The target is a DinB-like domain-containing protein from Bacillales.

Target sequence: MSEKEQLLSEYGEWIDRVKELADRDETLWSTPLAEGKWTVREVVCHIFRWDEYFFAEAIEKIARGEAPTSEHLNYDEFNENARDYAKASTTEDLVRQTIAAREQLIEAIRSMPEDVYDGDYTDKDGHPFKVAQFIKDFIWHDKHHLRQLELIG

Starting minibinder sequence: MESLFEVAERFSSNGWYALIILLDFADDYRIDNPGNEEALEEYDRARAYMREHFEDFFDRRRQ

Modelled complex:
């Protein structure tokens, strides 16, 4: 299995975990990961909203042969907006959106020709962007939150 | 598991989006270690390290 295929398989594990969470009741979804932390719903939405952002501002554009337009954001504001979105969303809609957002990323990346996937890009702020490193870093991010989710059962 | 410093060093050569990941981890680390003075010092050092490595974007984030 190529490195790309291995990374995409691992990146898709988040979808499997969200499908498992979809079968759980609202009590779980409203549970903080630990005292003082976000709820399950808020963490799922947090990952969804960043997936949505990087699809639109980086991956979709690279797949079309365009430069990424991702840029430095106010991260606290972005994350708080994701928490507000989570509170206003049904679990069913959030699950559907979360799965669709990751599926779009995976399919767009899988469909990239090798030279596009391996390319050296520069975002709107002038910073390097490598597709493979992006995937690796966000797999680590997923696993950070998944470890917390596993503890609450 | 990795200390907050080890995690911050792991991402030091990565793209700017790594700051998203590091801030999430750092905030959880602080919450997981309430009242621990050594952990709070580690948190402060790690945030200083992140600011040094992402200096160009750290203050703009606040505006």
């Amino acid at each position: 299995m190529s490195e790309k295929e291995q990374l995409l398989s691992e990146y898709g594990e988040w979808i499997d975990r969200v499908k498992e969470l979809a079968d759980r009741d609202e009590t779980l979804w409203s549970t903080p990961l630990a005292e003082g932390k976000w709820t399950v719903r808020e963490v799922v939405c947090h990952i969804f909203r960043w997936d949505e952002y990087f699809f639109a501002e980086a991956i979709e554009k690279i797949a079309r042969g365009e430069a990424p337009t991702s840029e430095h954001l106010n991260y606290d504001e972005f994350n708080e907006n994701a928490r507000d979105y989570a509170k206003a969303s049904t679990t069913e809609d959030l699950v559907r959106q979360t799965i669709a957002a990751r599926e779009q990323l995976i399919e767009a990346i899988r469909s990239m020709p090798e030279d596009v996937y391996d390319g050296d890009y520069t975002d709107k702020d002038g910073h390097p962007f490598k597709v493979a490193q992006f995937i690796k870093d966000f797999i680590w991010h997923d696993k950070h939150h998944l470890r917390q989710l596993e503890l609450i059962g | 598991m990795e200390s907050l410093f080890e995690v911050a060093e792991r991402f030091s050569s990565n793209g700017w989006y790594a700051l998203i990941i590091l801030l999430d981890f750092a905030d959880d680390y602080r919450i997981d270690n309430p009242g621990n003075e050594e952990a709070l010092e580690e948190y402060d050092r790690a945030r200083a390290y992140m600011r040094e490595h992402f200096e160009d974007f750290f203050d703009r984030r606040r505006q």

All structures and binding effects described here are computed estimates that only experiments could confirm.

## Round 1: Y17F and D24S

Scoring Y17F with D24S suggests poorer binding, and the starting design stays as the working design. The binder's Tyr17 lies among target phenylalanines and hydrogen-bonds to Asp137 and the Phe134 backbone, while its Asp24 bonds to target His46 and His141. Removing the hydroxyl and shortening the acid may sacrifice these links, but the variant cannot be placed reliably enough to tell.

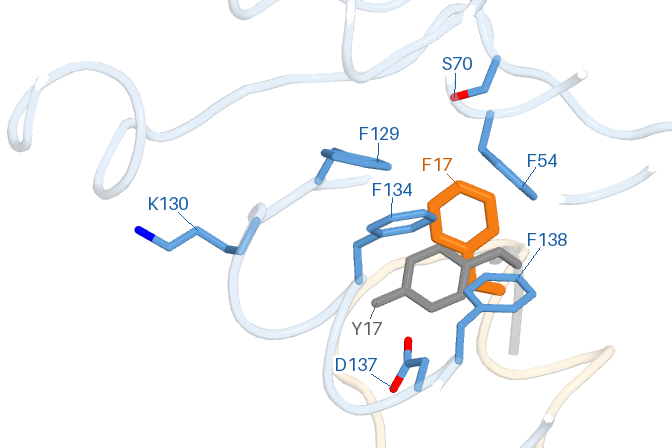
Y17F near target Phe54, Phe134 and Asp137, with the old side chain gray, the new one orange and target residues blue. Dashes in these pictures mark polar contacts in a single prediction; the description keeps to bonds found in a majority of the models.

## Round 2: G15K and L19Y

In the G15K/L19Y variant, the predicted hold on the target is weaker, so both changes are dropped. Binder Gly15, in a loop, grazes target Pro128, and Leu19 rests against target Tyr75. Larger side chains might crowd these spots, although the modelled complex is too uncertain to show it.

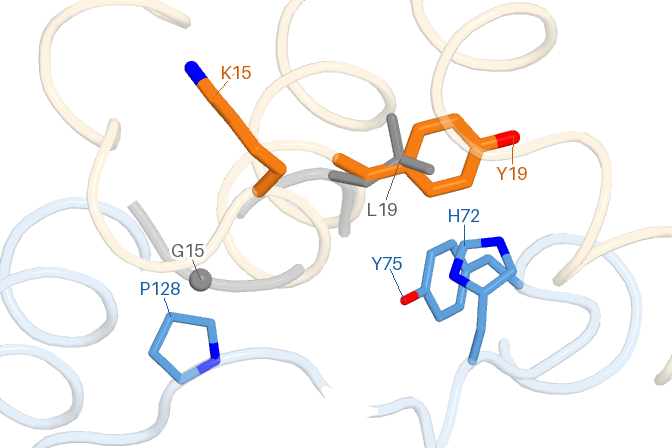
G15K and L19Y near target His72, Tyr75 and Pro128.

## Round 3: N14H and W16L

Engineered into the working design, N14H and W16L are predicted to roughly preserve binding, and neither is kept. Binder His14 retains the asparagine's hydrogen bond to target Asp137 and also leans against it. Leu16 still meets target Glu71, His72 and His127, but loses the tryptophan's reach to Phe54, Ser70 and Tyr75 and its bond to Asp123. The large ring may be dispensable, or His14 may compensate.

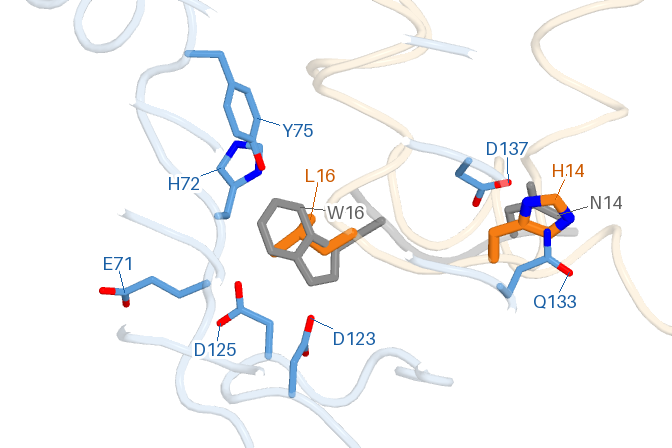
N14H and W16L near target Glu71, His72, Asp123 and Asp137.

## Round 4: L19I and R60K

Scoring L19I with R60K suggests essentially unchanged binding, and the working design stands. Binder Ile19 meets target Tyr75 as leucine does, while Lys60 gives up only a faint touch on target His72. Both changes conserve the side chain's chemistry, which fits the result.

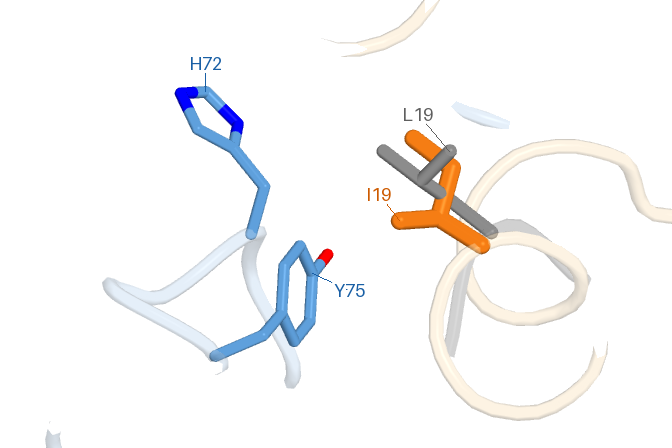
L19I near target His72 and Tyr75.

## Round 5: N14H and R60D

In the N14H/R60D variant, the computed hold is about the same, and the pair is set aside. Binder His14 again bonds to target Asp137, and Asp60 finds no lasting partner. Tolerance of a charge reversal suggests that binder position 60 contributes little.

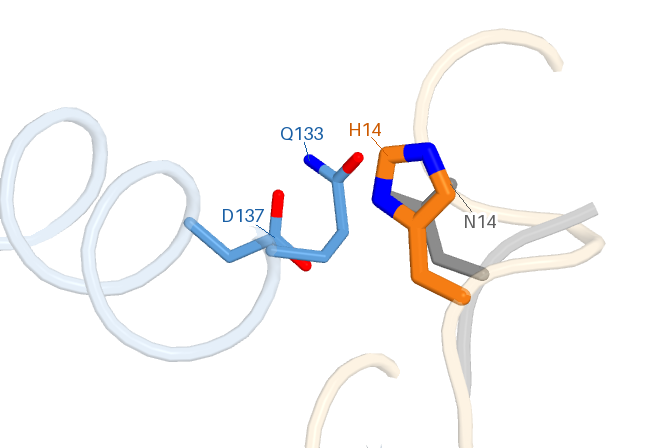
N14H near target Gln133 and Asp137.

## Round 6: N14H and F25V

Engineered into the working design, N14H and F25V tighten predicted binding, and both are carried forward. Binder His14 makes the contacts seen before. Val25, in the second helix, touches target Trp140 and His144 just as phenylalanine does, with less bulk. Since N14H brings no net gain with its earlier partners, a better fit of valine is plausible, though F25V is never tested alone.

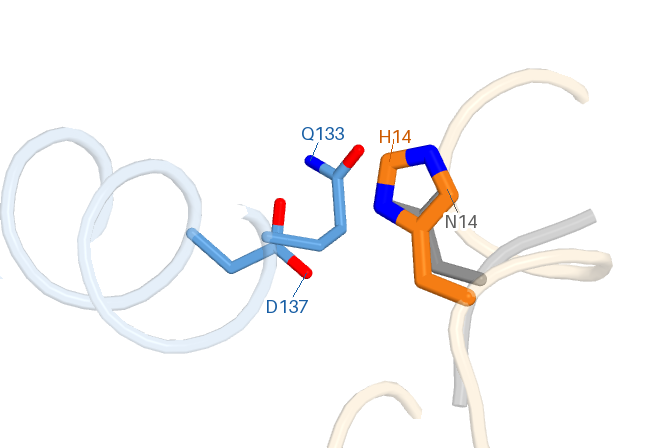
N14H beside target Gln133 and Asp137.

## Round 7: A18S and I21A

Scoring A18S with I21A suggests better binding, and both join the working design. Binder Ala18 has no steady partner, whereas Ser18 hydrogen-bonds to target Asp137. Ala21 keeps the isoleucine's contacts with target Phe138 and His141 but lets go of Asp137 and Trp140. Elsewhere, binder His14 gains a bond to Gln133, and Tyr17 loses its hydrogen bonds. A small side chain beside a new donor may let the helix settle more comfortably.

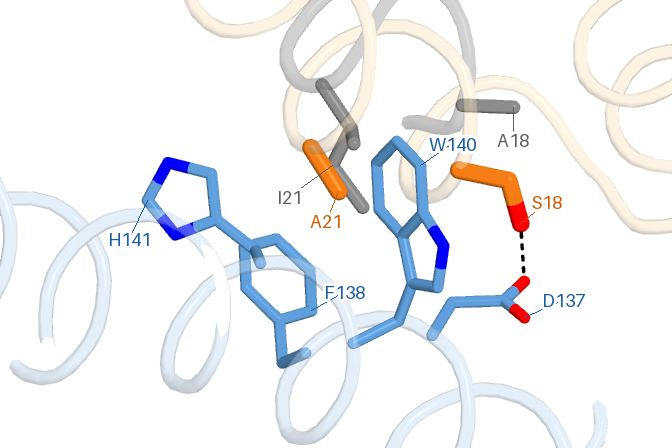
A18S and I21A near target Asp137, Phe138, Trp140 and His141.

## Round 8: D24K and D56I

In the D24K/D56I variant, the modelled hold is about level, so neither change is adopted. Binder Lys24 trades the aspartate's hydrogen bonds to target His46, His141 and His145 for contact with Trp38 and His46 and a backbone-mediated bond with Tyr75. Ile56, in the third helix, only brushes target Leu73 and Tyr75. The new contacts may offset the lost ones.

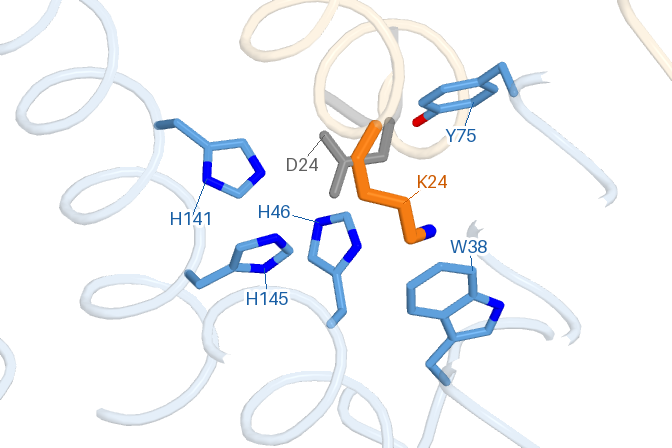
D24K among target Trp38, His46, Tyr75, His141 and His145.

## Round 9: D28Q and D56Q

Engineered into the working design, D28Q and D56Q sharply loosen predicted binding and are discarded. Binder Asp28 sits against target Lys37 and hydrogen-bonds to His144 and Gln148, whereas the longer, neutral Gln28 merely skims them. Position 56 has no steady contact before or after, so losing the short acid at 28 is the likelier cause.

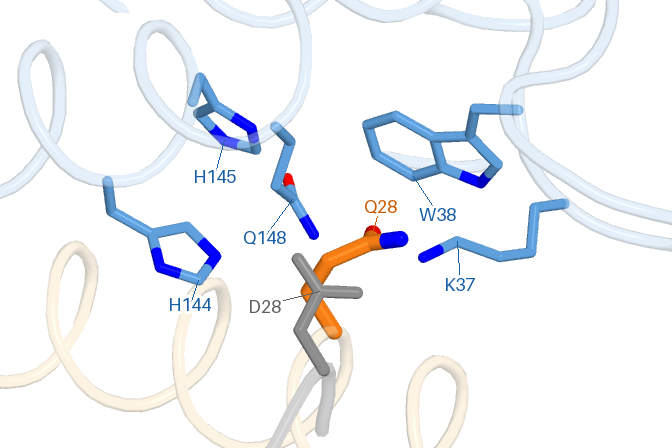
D28Q near target Lys37, His144 and Gln148.

## Round 10: A21S and L22M

Scoring A21S with L22M suggests poorer binding, and the working design stays. Binder Ser21 leaves target Phe138 for Trp140 while still touching His141, and Met22 nearly loses the leucine's contact with Trp140. Either a hydroxyl among these rings or the more flexible methionine could be responsible.

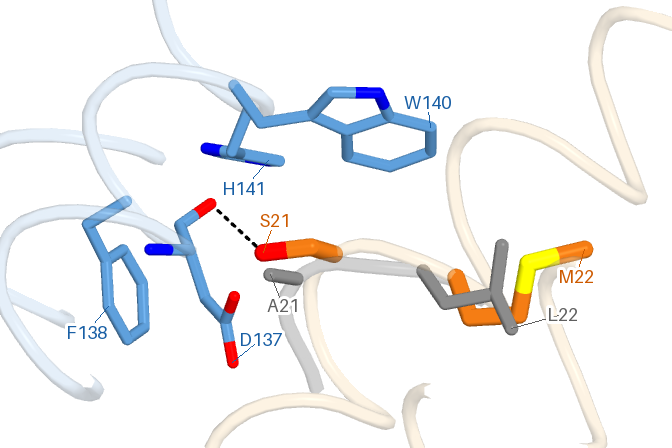
A21S and L22M near target Phe138, Trp140 and His141.

## Round 11: A21S and D24Q

In the A21S/D24Q variant, the expected hold is weaker, and the pair is dropped. Binder Ser21 bonds to the backbone of target Asp137 but again loses Phe138. Gln24 gives up the hydrogen bonds to the target histidines, instead bonding to Tyr75 and touching Trp38 and His145. Serine's second setback hints that position 21 prefers a nonpolar group, though Gln24 may share the cost.

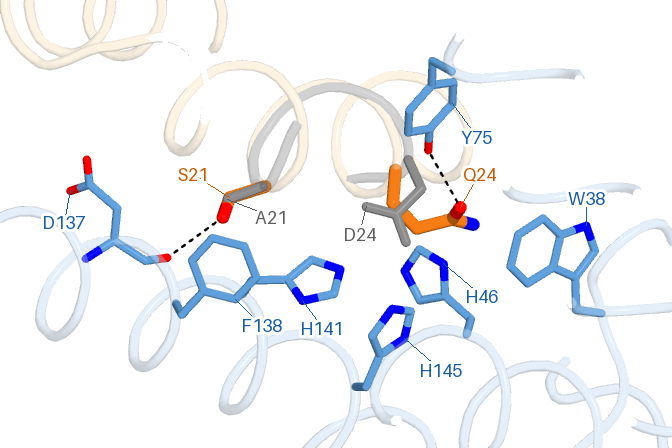
A21S and D24Q near target Tyr75, Asp137, Phe138 and His145.

## Round 12: H14R and Y17F

Engineered into the working design, H14R and Y17F greatly loosen computed binding, so neither is kept. Binder Arg14 forms a salt bridge with target Asp137 but loses the histidine's link to Gln133. Phe17 stays against target Phe54, Phe129 and Phe134 while losing Gln133 and Phe138. A new charge pair apparently cannot make up for the poorer fit.

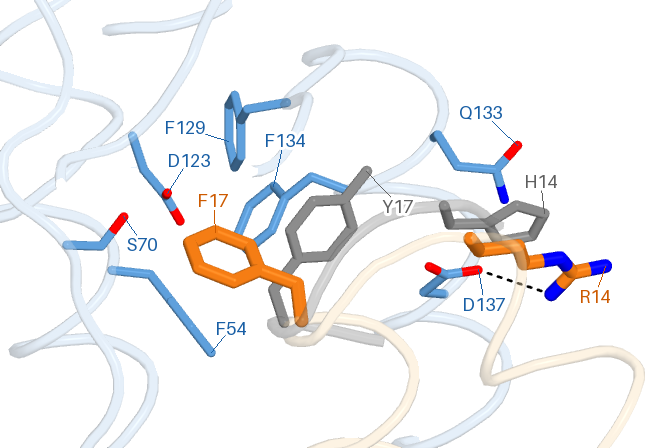
H14R and Y17F near target Phe54, Phe129, Gln133 and Asp137.

## Round 13: F11V and R62F

Scoring F11V with R62F suggests much poorer binding, and both are set aside. Binder Phe11, in the first helix, lies against target Asp137 and Trp140, and the shorter valine holds neither. Position 62 has no steady contact in either form, which points to the missing ring at 11.

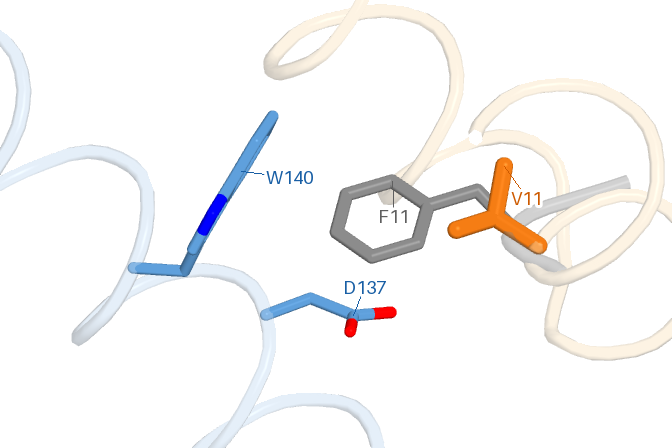
F11V near target Asp137 and Trp140.

## Round 14: F11L and A21G

In the F11L/A21G variant, the predicted hold is far weaker, and the working design stands. Binder Leu11 reaches target Trp140 but not Asp137. Gly21 loses target Phe138 and only grazes His141, and neighboring Leu22 slips off Trp140. Glycine also tends to destabilize helices, so both changes may contribute.

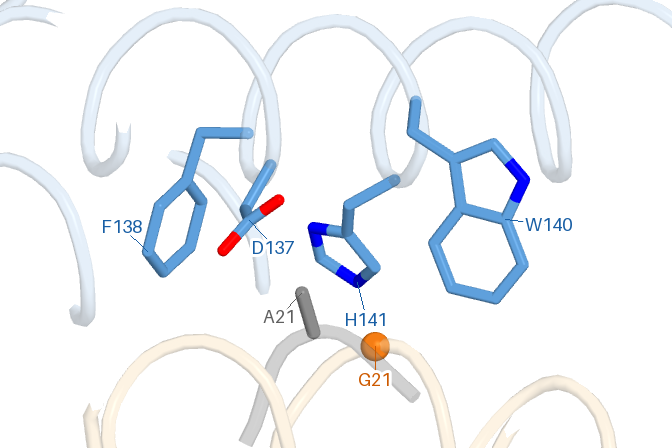
A21G near target Phe138, Trp140 and His141.

## Round 15: E9K and W16K

Engineered into the working design, E9K and W16K tighten predicted binding and are both retained. Binder Trp16 lies against target Trp50, Tyr53, Phe54, Glu71 and His127. Lys16 keeps His127, hydrogen-bonds to Ser70 and forms a salt bridge with Asp125. Binder Tyr17 shifts from target Gln133 and Phe138 toward Tyr53 and Ala58, bonding to the Thr69 backbone. Position 9 has no steady partner either way, though both changes add positive charge, which may suit this acidic target.

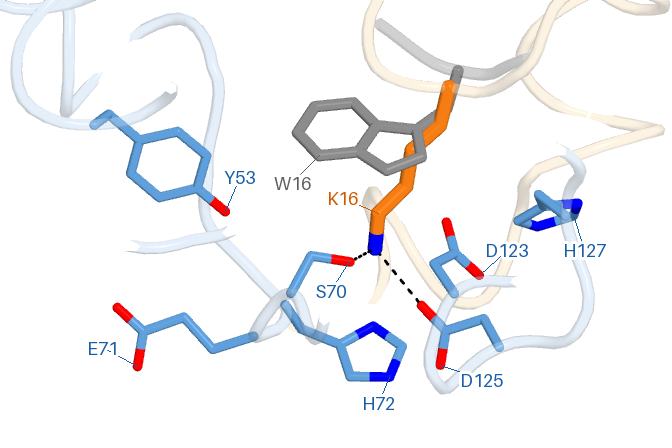
W16K near target Ser70, Glu71, Asp125 and His127.

## Round 16: H53R and D56K

Scoring H53R with D56K suggests better binding, and both are carried forward. Binder His53 only brushes target His127, while Asp56 contacts His72 and sits close to the like-charged Asp125. Neither new side chain makes a steady contact, so relief of that repulsion is a possible explanation. The binder's third helix also resettles: Phe54 moves from target His127 to Tyr75, Phe57 meets His127 and Phe58 meets His72.

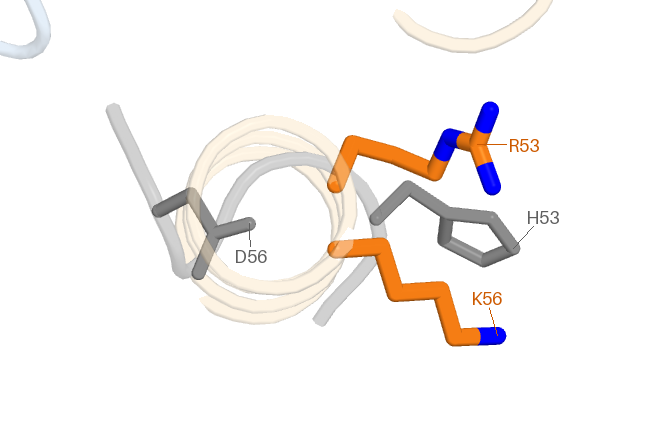
H53R and D56K, with the old binder laid onto the new pose and no target residue close enough to draw.

## Round 17: Y17F and F57L

In the Y17F/F57L variant, the computed hold is about unchanged, and neither change is adopted. Binder Phe17 loses target Ser70 and the bond to Thr69 but gains Tyr53, Pro68 and Phe134. Leu57 leaves target His127, and its backbone bonds to that of Tyr75. Added nonpolar contact may balance the losses, so the tyrosine hydroxyl does not appear essential in this setting.

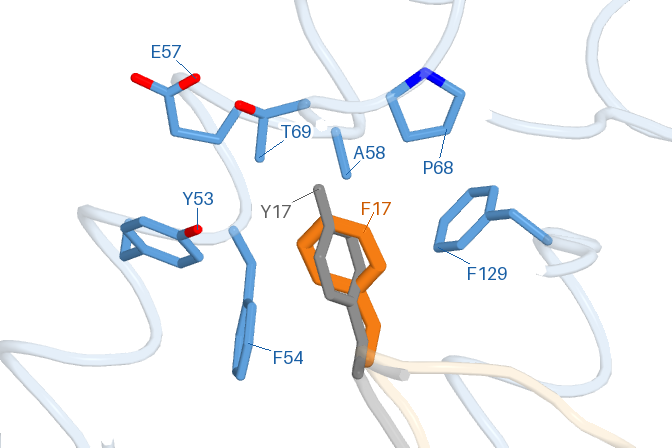
Y17F among target Tyr53, Phe54, Pro68, Thr69 and Phe129.

## What the target wants

The best design is the one from round 16, carrying E9K, N14H, W16K, A18S, I21A, F25V, H53R and D56K. Its modelled interface is confident, and its predicted binding is far better than that of the starting design.

Final sequence: MESLFEVAKRFSSHGKYSLIALLDVADDYRIDNPGNEEALEEYDRARAYMRERFEKFFDRRRQ

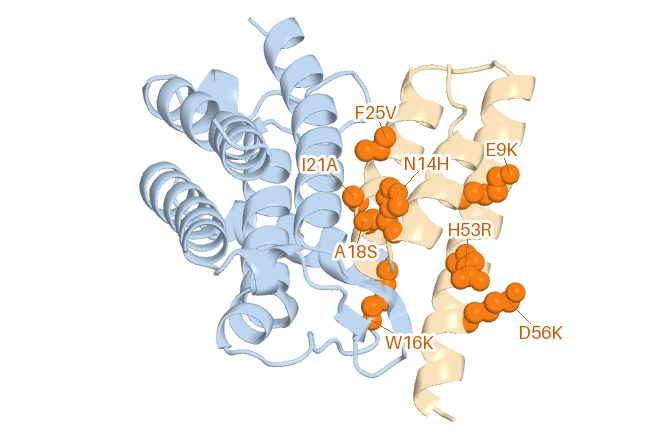
The final complex, with the target pale blue, the binder pale orange and side chains that differ from the start as orange spheres.

The predictions favor a binder whose second helix carries most of the interface, with nonpolar side chains of well-matched size. Binder Phe11, Leu22 and Val25 cover target Trp140, Ala21 fits against Phe138 and His141, and an aromatic ring at 17 meets Phe54 and Phe129.

Around these, they favor the binder's His14 and Ser18 as hydrogen-bond partners for target Asp137, and Asp28 for His144 and Gln148. Binder Asp24 suits the target's histidine cluster, although lysine is tolerated alongside D56I. Lysine at 16 and basic residues at 53 and 56 appear to suit the region around target Asp125.

Changes to avoid, on these predictions, are a smaller side chain at binder position 11, glycine or serine at 21, arginine at 14, glutamine at 28, serine or glutamine at 24, and perhaps extra bulk at 15 or 19. Every change is tested with a partner, so each preference remains an inference.